# Nanobody replacements against vitellogenin-6

The target is vitellogenin-6 (vit-6) from Caenorhabditis elegans.

Target sequence: ANCVVKSTKINTFDQVAYRNQFTPCYSVLAKDCGSEKSEPRFVVLMKKINEKKEWKNVKVVYGENEIEMYKTEEGLICRVNGEEIEYQPESEIEKKQYNIIWLNKNTLKFDSDDVTVQFDGVNARIHLSALYRNQQCGLCGHYDNEKETEFYDAENQENTIPKFAKSYLYKDSKCN

Starting nanobody, numbered sequentially along its chain: QVQLVESGGGLVQPGGSLRLSCAASGFRFSSYYMNWVRQPPGKGLEWVSGISKSGDSTTYADSVEGRFTIIRDNDKKMVYLQMTSLKTEDTAVYYCARDRYYDFETGTYGMDVEGQGTQVTVSS

The two are predicted to dock like this:
Amino acid sequence: ANCVVKSTKINTFDQVAYRNQFTPCYSVLAKDCGSEKSEPRFVVLMKKINEKKEWKNVKVVYGENEIEMYKTEEGLICRVNGEEIEYQPESEIEKKQYNIIWLNKNTLKFDSDDVTVQFDGVNARIHLSALYRNQQCGLCGHYDNEKETEFYDAENQENTIPKFAKSYLYKDSKCN
Amino acid sequence: QVQLVESGGGLVQPGGSLRLSCAASGFRFSSYYMNWVRQPPGKGLEWVSGISKSGDSTTYADSVEGRFTIIRDNDKKMVYLQMTSLKTEDTAVYYCARDRYYDFETGTYGMDVEGQGTQVTVSS
């Protein structure tokens, strides 16, 4: 299943479209919510980093690793645990738990068996394995395929979508 | 260089069977979700089947489910499509393809089709 996130619009894993505005604080796009007593296998976060250019920062927390992708004037940057990695053409290399792939000079992909994130500095596509059916949460919805519309049926309750979106703001020291 | 080489196509009668092969090189094969797509005469590309990186999860188009089986061998860098109970509407050029690339500008999904394909013709 795929969730498509643009500057002001999100199309969820269950094909529900709604408007959302990102802030300089991270919001959770998708997160492993299936394990009540263990750490999530992944968390995908997004924030705005430039008001005029619609540039975004995407962070993927995957196991012990933190992968950050964002756009600059010089191009798209990827950092793994704080260290910038260089562009590498595709080649045969050893298996890893995840891979960072440059689809082109303006598009990065974080790739794993659990989650894939394609990012171009403004927009993101999140793909989840079918194993996360009913086990994921975030701005990309719940991937539950049962009722697409509970927060969507709030046509007289505009607060329902903003309240849903606010619940997924990621709290850190700069965003309390 | 990234290469995907399809083979195993041919002429077969309705109800027959074929096994397609796709040999991959020049990229980290085990890091990609792999697909079979086909192009029927005079039509665009049509997704047929997909397989997860490990091979544990498979998906099929409704038109082929129950008749086709996708398999991968990460050690040999191969993807296979076992086709049975073939019908005339299965006539097409078949390609293996890596992950869908999403085009944010057009809002469409593209396949990373890089080989020449293999022709399957189902005819009496």

The structures here are computed rather than measured, so every effect on binding is a prediction too.

## Mutant 1

Does Phe27Thr + Ser30Tyr change predicted binding to the target?

No, it stays just as poor. The nanobody cannot be placed reliably on the target with an aromatic ring at either position, so the starting design remains the reference.

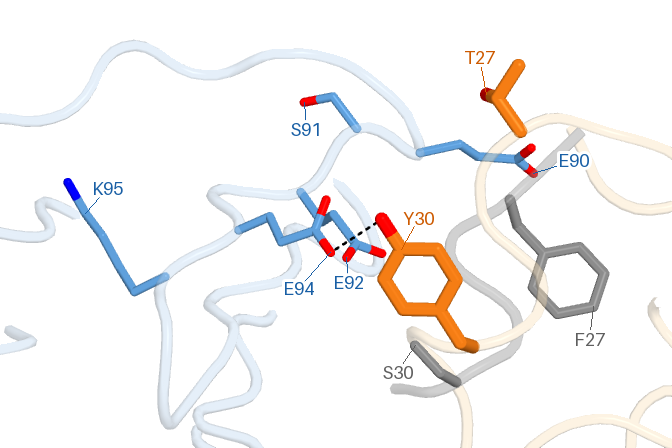
Phe27Thr + Ser30Tyr, with old side chains gray, new ones orange, and target residues including Glu90, Glu92 and Lys95 blue. Each close-up shows one of several predicted models, with close polar atoms joined by dashes; the text follows the consensus of the predictions, so the two can differ.

## Mutant 2

Is Gly26Arg + Arg28Asn predicted to improve on the reference?

No, it is equally poor. Moving the positive charge along the first binding loop still yields no dependable pose, and the reference stays.

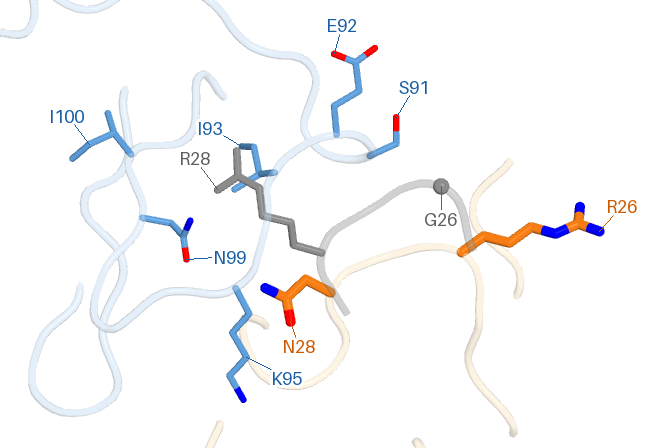
Gly26Arg + Arg28Asn near target Glu92, Ile93, Lys95 and Asn99.

## Mutant 3

Does Tyr33Ala + Asp99Glu + Thr108Tyr strengthen, weaken or preserve binding?

It strengthens it, by this prediction, and becomes the reference. The nanobody now takes a definite pose, yet none of the new side chains consistently touches the target, so their contacts do not explain the gain.

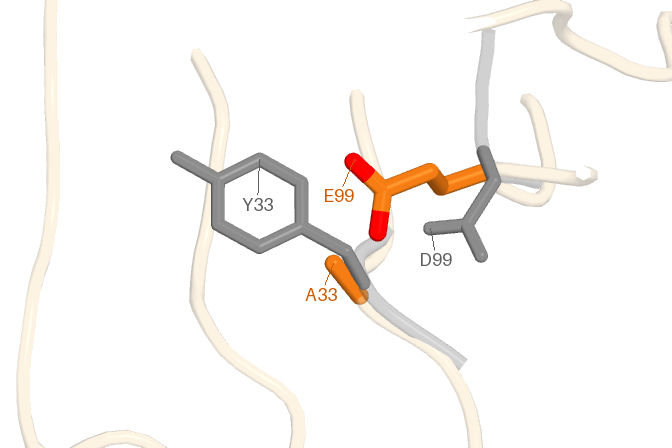
Asp99Glu and Tyr33Ala, with the old binder laid onto the new pose.

## Mutant 4

Verdict on Tyr108Lys + Gly110Thr?

Beneficial in the model, and both are carried forward. Neither position holds on to the target before or after, but binder Arg28 now rests against target Glu90. The effect may be indirect, perhaps through the shape of the long third loop.

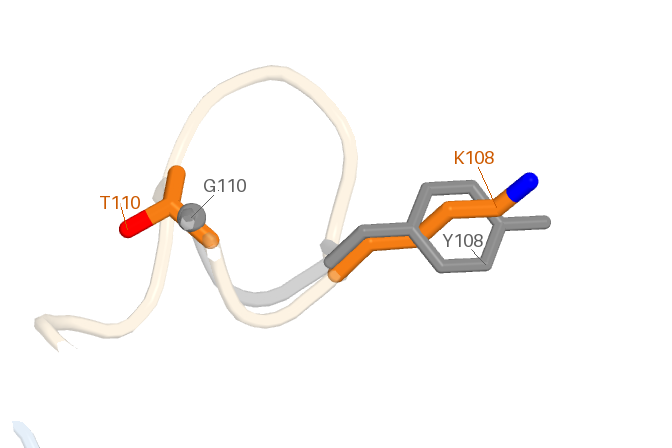
Tyr108Lys + Gly110Thr, with no target residue close enough to draw.

## Mutant 5

Is binding preserved with Ser57Asp + Arg100Trp + Thr110Ala?

Yes, predicted binding is essentially preserved, and the reference stays. Binder Arg100 hydrogen-bonds to the backbone of target Leu103, which tryptophan only grazes; positions 57 and 110 remain unengaged.

The pose shifts, trading contacts. Binder Arg28 and Ser31 lose backbone hydrogen bonds to target Glu90 and Lys109, respectively, while Arg28 gains bonds to target Gln88 and Asn99, and binder Tyr32 meets target Ile101.

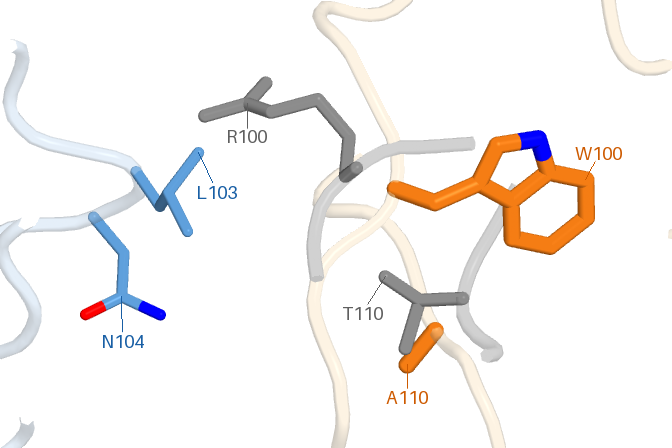
Arg100Trp and Thr110Ala, with target Leu103 and Asn104.

## Mutant 6

Is Arg28Phe + Arg100Tyr + Tyr102Asn predicted to be an improvement?

No, it is a large step backward, with no reliable pose. In the reference, binder Arg28 lies along target Glu90, Ile93, Lys95 and Asn99 and hydrogen-bonds to the Ile93 backbone, which a phenyl ring cannot do. Binder Tyr102 covers target Val4 and Arg125, where asparagine offers less surface. Either loss could matter, as could losing Arg100's bond to target Leu103.

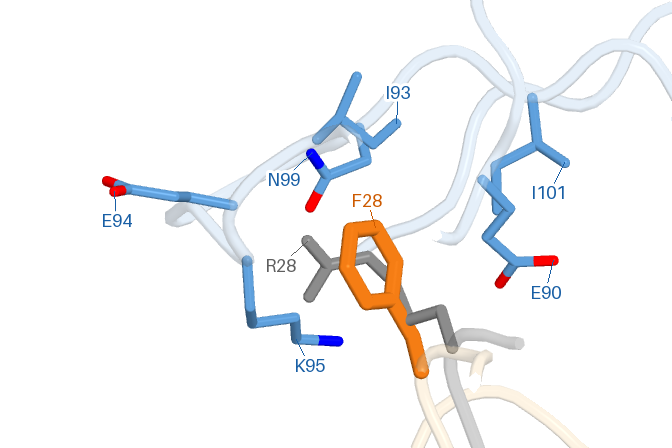
Arg28Phe near target Glu90, Ile93, Lys95 and Asn99.

## Mutant 7

What is the best estimate for Arg28Ser + Ser30Ala + Phe104Ile?

Weaker predicted binding, so the reference stands. Binder Ser28 only skims the loop that arginine grips, and position 30 stays unengaged. Binder Phe104 fits against target Val4, Asp120, Asn123, Ala124 and Arg125; isoleucine reaches Val4, Lys6 and Asn123 and loses the backbone hydrogen bond to Lys6. The smaller side chains probably fill these sites less well, though their effects cannot be separated.

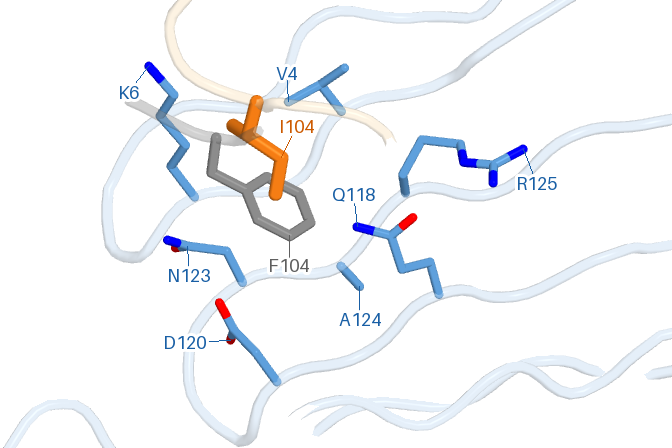
Phe104Ile among target Val4, Lys6, Asn123 and Arg125.

## Mutant 8

Verdict on Ser57Glu + Lys108Thr + Thr110Ala?

Predicted to be beneficial, making this the reference. Unlike the shorter serine, binder Glu57 reaches the backbone of target Ala1 with a hydrogen bond, and binder Glu99 gains a salt bridge to target Arg125. Either may help, while positions 108 and 110 still make no lasting contact.

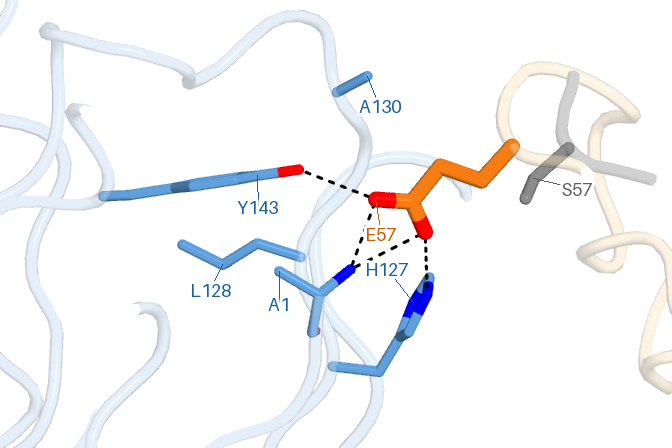
Ser57Glu near target Ala1, His127 and Ala130.

## Mutant 9

Is binding preserved with Ser31Asn + Glu57Ser?

No, predicted binding falls sharply and the pose becomes uncertain, so neither is kept. Binder Ser31 hydrogen-bonds to target Asp111 and, through its backbone, to target Lys109. Glu57's bond to target Ala1 also goes, but earlier references dock with Ser57, so a poor fit of the larger Asn31 is the likelier cause.

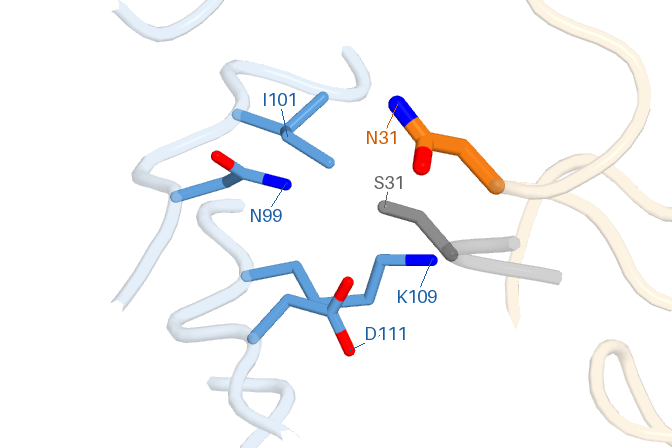
Ser31Asn beside target Lys109 and Asp111.

## Mutant 10

Is Arg28Thr + Ser30Arg + Glu57Ser + Arg100Tyr predicted to improve on the reference?

Yes, slightly, and all are carried forward. Binder Arg30 takes over Arg28's hydrogen bonds to the backbone of target Ile93 and Glu94, while Thr28 bonds to that of Ser91 and Ile93. Target Glu92 gains a hydrogen bond from binder Gly26 and a salt bridge with binder Lys77.

Position 100 still only brushes target Leu103. Lost links, including Glu57 to target Ala1 and binder Glu99 to target Arg125, may limit the gain.

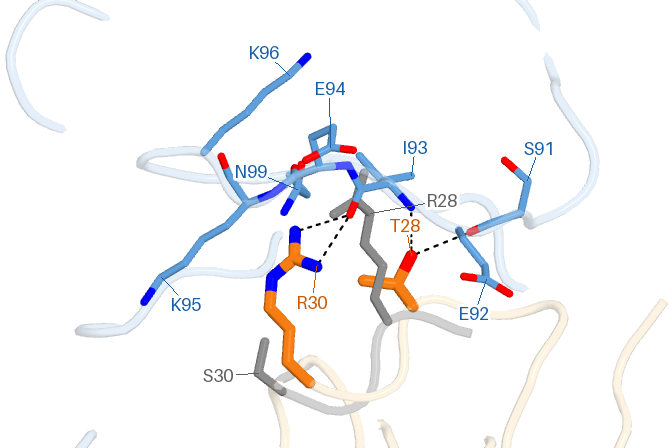
Arg28Thr and Ser30Arg along target Ser91, Ile93, Glu94 and Lys95.

## Mutant 11

Does Tyr100Trp strengthen, weaken or preserve binding?

It weakens it, by this prediction, so tyrosine stays. Both rings merely graze target Leu103, but the bulkier one appears to displace the nanobody. Binder Gly26 and Thr28 lose hydrogen bonds to target Glu92 and Ser91, and new contacts, including a salt bridge from binder Arg30 to target Glu94, seem not to compensate.

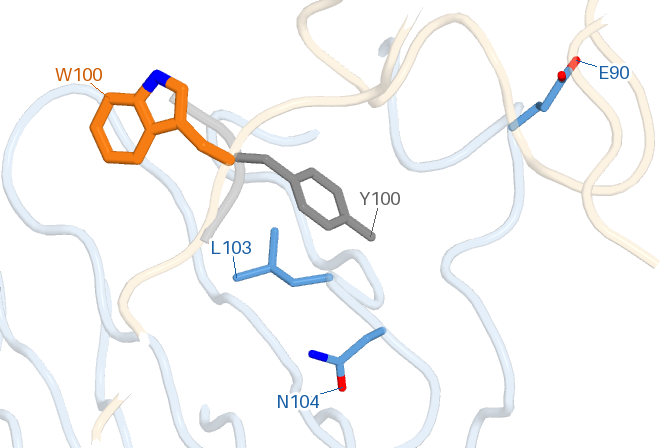
Tyr100Trp near target Glu90, Leu103 and Asn104.

## Mutant 12

Verdict on Ser31Gln + Lys53Asn + Tyr100Leu?

Strongly detrimental in the model, with no trustworthy pose. In the reference, binder Lys53 forms a salt bridge with target Asp111 and hydrogen-bonds to target Ser112 and Thr116; asparagine lacks its charge and reach. Ser31 also bonds to Asp111, so disruption here seems likelier to matter than Tyr100's faint contact with target Leu103.

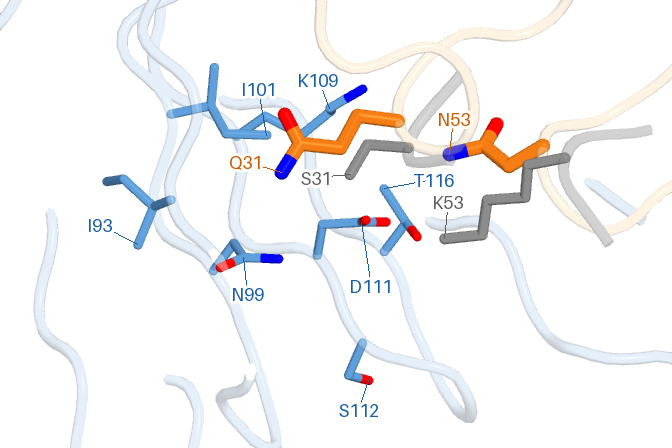
Ser31Gln and Lys53Asn near target Lys109, Asp111, Ser112 and Thr116.

## Mutant 13

Is binding preserved with Ser57Asp + Tyr100Arg?

Yes, it is predicted to be about the same, and the reference stays. Binder Asp57 gains a salt bridge to target Arg133, and Arg100 bonds to the backbone of target Leu103, while binder Phe27 leaves target Glu90. The new polar contacts may barely repay the cost of shedding water.

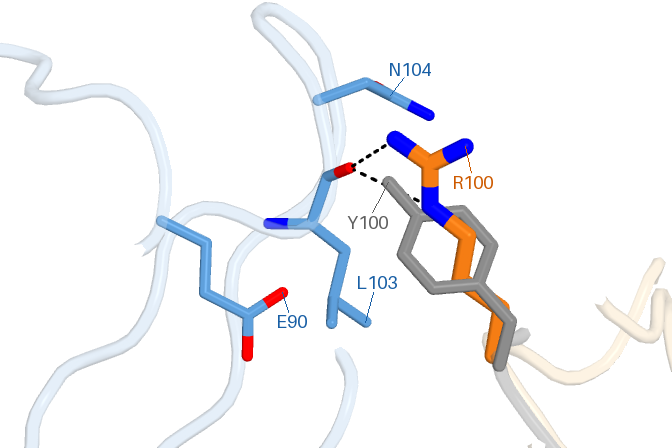
Tyr100Arg near target Glu90, Leu103 and Asn104.

## Mutant 14

Is Ala33Asp + Tyr100Lys + Phe104Tyr predicted to be an improvement?

No, it is roughly equal and is not kept. Binder Tyr104 retains phenylalanine's packing and adds hydrogen bonds to target Gln118, Asn123 and Arg125. Lys100 bonds to the backbone of target Leu103, and position 33 stays unengaged. The ring at 104 may matter more than the added hydroxyl.

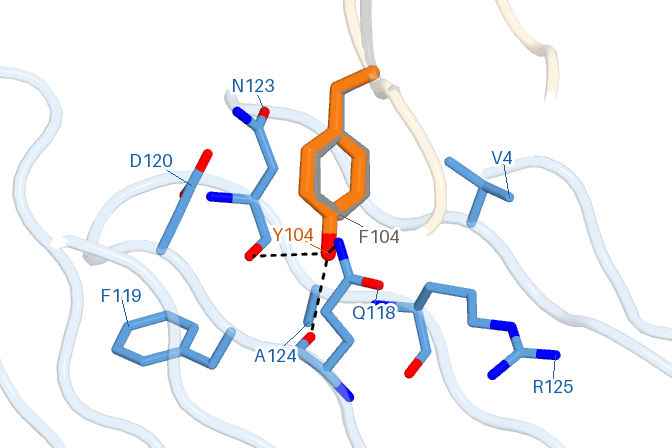
Phe104Tyr among target Val4, Gln118, Asn123 and Arg125.

## Mutant 15

What is the best estimate for Ser57Lys + Tyr100Lys?

Preserved binding, by this prediction, leaving the reference unchanged. Lys57 finds no stable partner, and Lys100 only skims target Glu90 and Leu103. Binder Arg30 loses its bonds to the target backbone and nears the like-charged target Lys95, perhaps offset by new packing of binder Thr28 and Lys77 on the same loop.

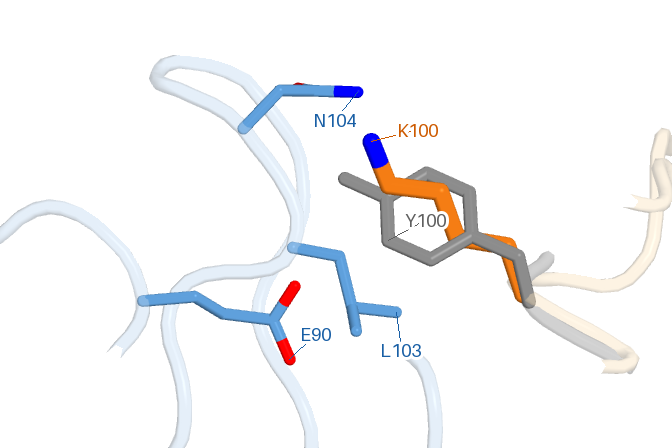
Tyr100Lys near target Glu90, Leu103 and Asn104.

## Mutant 16

Verdict on Ala33Asp + Tyr100Lys + Ala110Tyr?

Beneficial as computed, and it becomes the reference. Contacts do not explain why: positions 33 and 110 remain unengaged, 100 still just brushes target Leu103, and binder Tyr32 loses packing against target Glu90. Comparison with mutant 14 points toward Tyr110, but that mutant also differs at 104.

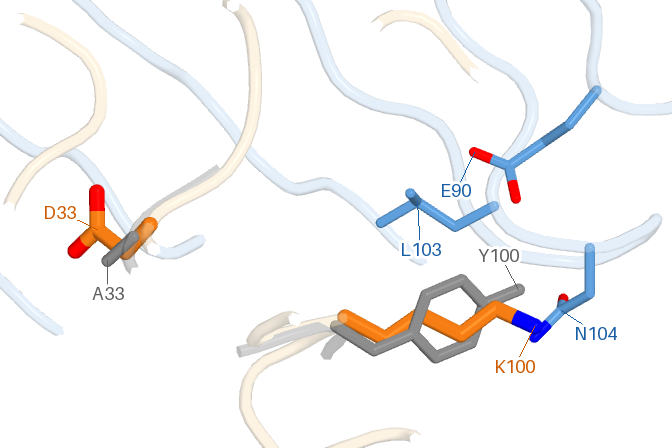
Tyr100Lys and Ala33Asp, with target Glu90, Leu103 and Asn104.

## Mutant 17

Is binding preserved with Asn35His + Gly50Ala + Tyr110Ala?

No, predicted binding is greatly reduced. None of these positions steadily contacts the target before or after, yet binder Gly26 loses its hydrogen bond to target Glu92, and binder Thr28 trades target Ser91 and Ile93 for Glu92. Added bulk at 35 and 50, or the missing ring at 110, may reposition the binding loops.

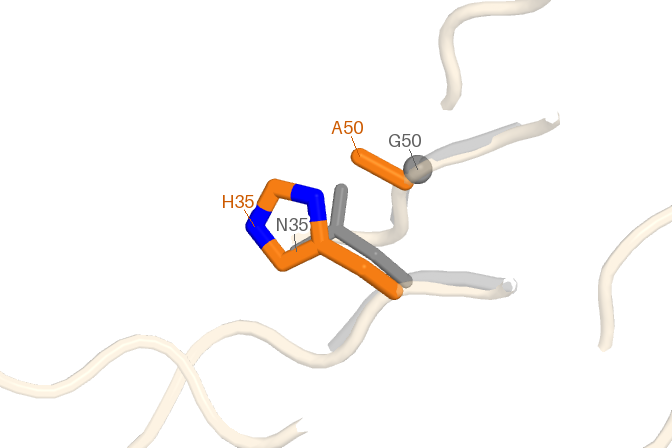
Asn35His and Gly50Ala, with no target residue close enough to draw.

## The overall best and what the target favors

Mutant 16 is the best design, predicted to bind far better than the start, with moderate confidence in its modeled interface. It carries Arg28Thr + Ser30Arg + Tyr33Asp + Asp99Glu + Arg100Lys + Gly110Tyr.

Final sequence: QVQLVESGGGLVQPGGSLRLSCAASGFTFRSYDMNWVRQPPGKGLEWVSGISKSGDSTTYADSVEGRFTIIRDNDKKMVYLQMTSLKTEDTAVYYCAREKYYDFETGTYYMDVEGQGTQVTVSS

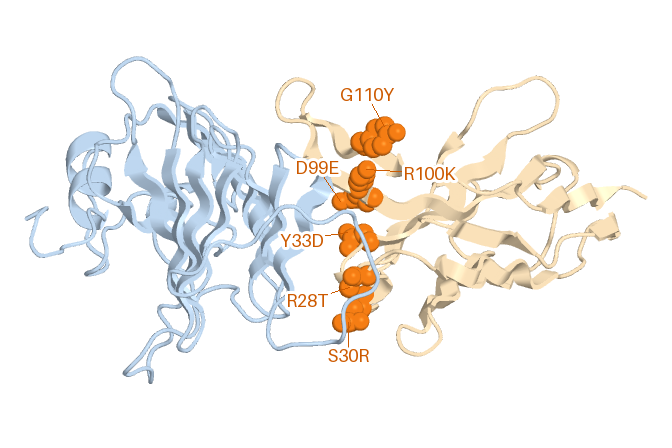
The final complex, with the target pale blue, the binder pale orange and side chains that differ from the start as orange spheres.

Along the target's acidic Glu90 to Lys95 loop, the predictions favor hydrogen bonds from binder Gly26, Thr28 and Tyr32, a long side chain such as arginine at 30, and positive charges at Lys77 and Arg98 to pair with target Glu92 and Glu90. At target Asp111, they favor a small hydroxyl at binder 31 and a lysine at 53. Around target Val4 and Arg125, they favor aromatic rings at binder 102, 104 and 109, with phenylalanine or tyrosine suiting 104.

They disfavor tryptophan in place of Tyr100, along with combinations that enlarge binder Ser31, shorten Lys53, remove the ring at 102 or 104, or add bulk at 35 and 50 while removing Tyr110. Extra polar contacts at binder 57 and 100 bring no dependable predicted gain.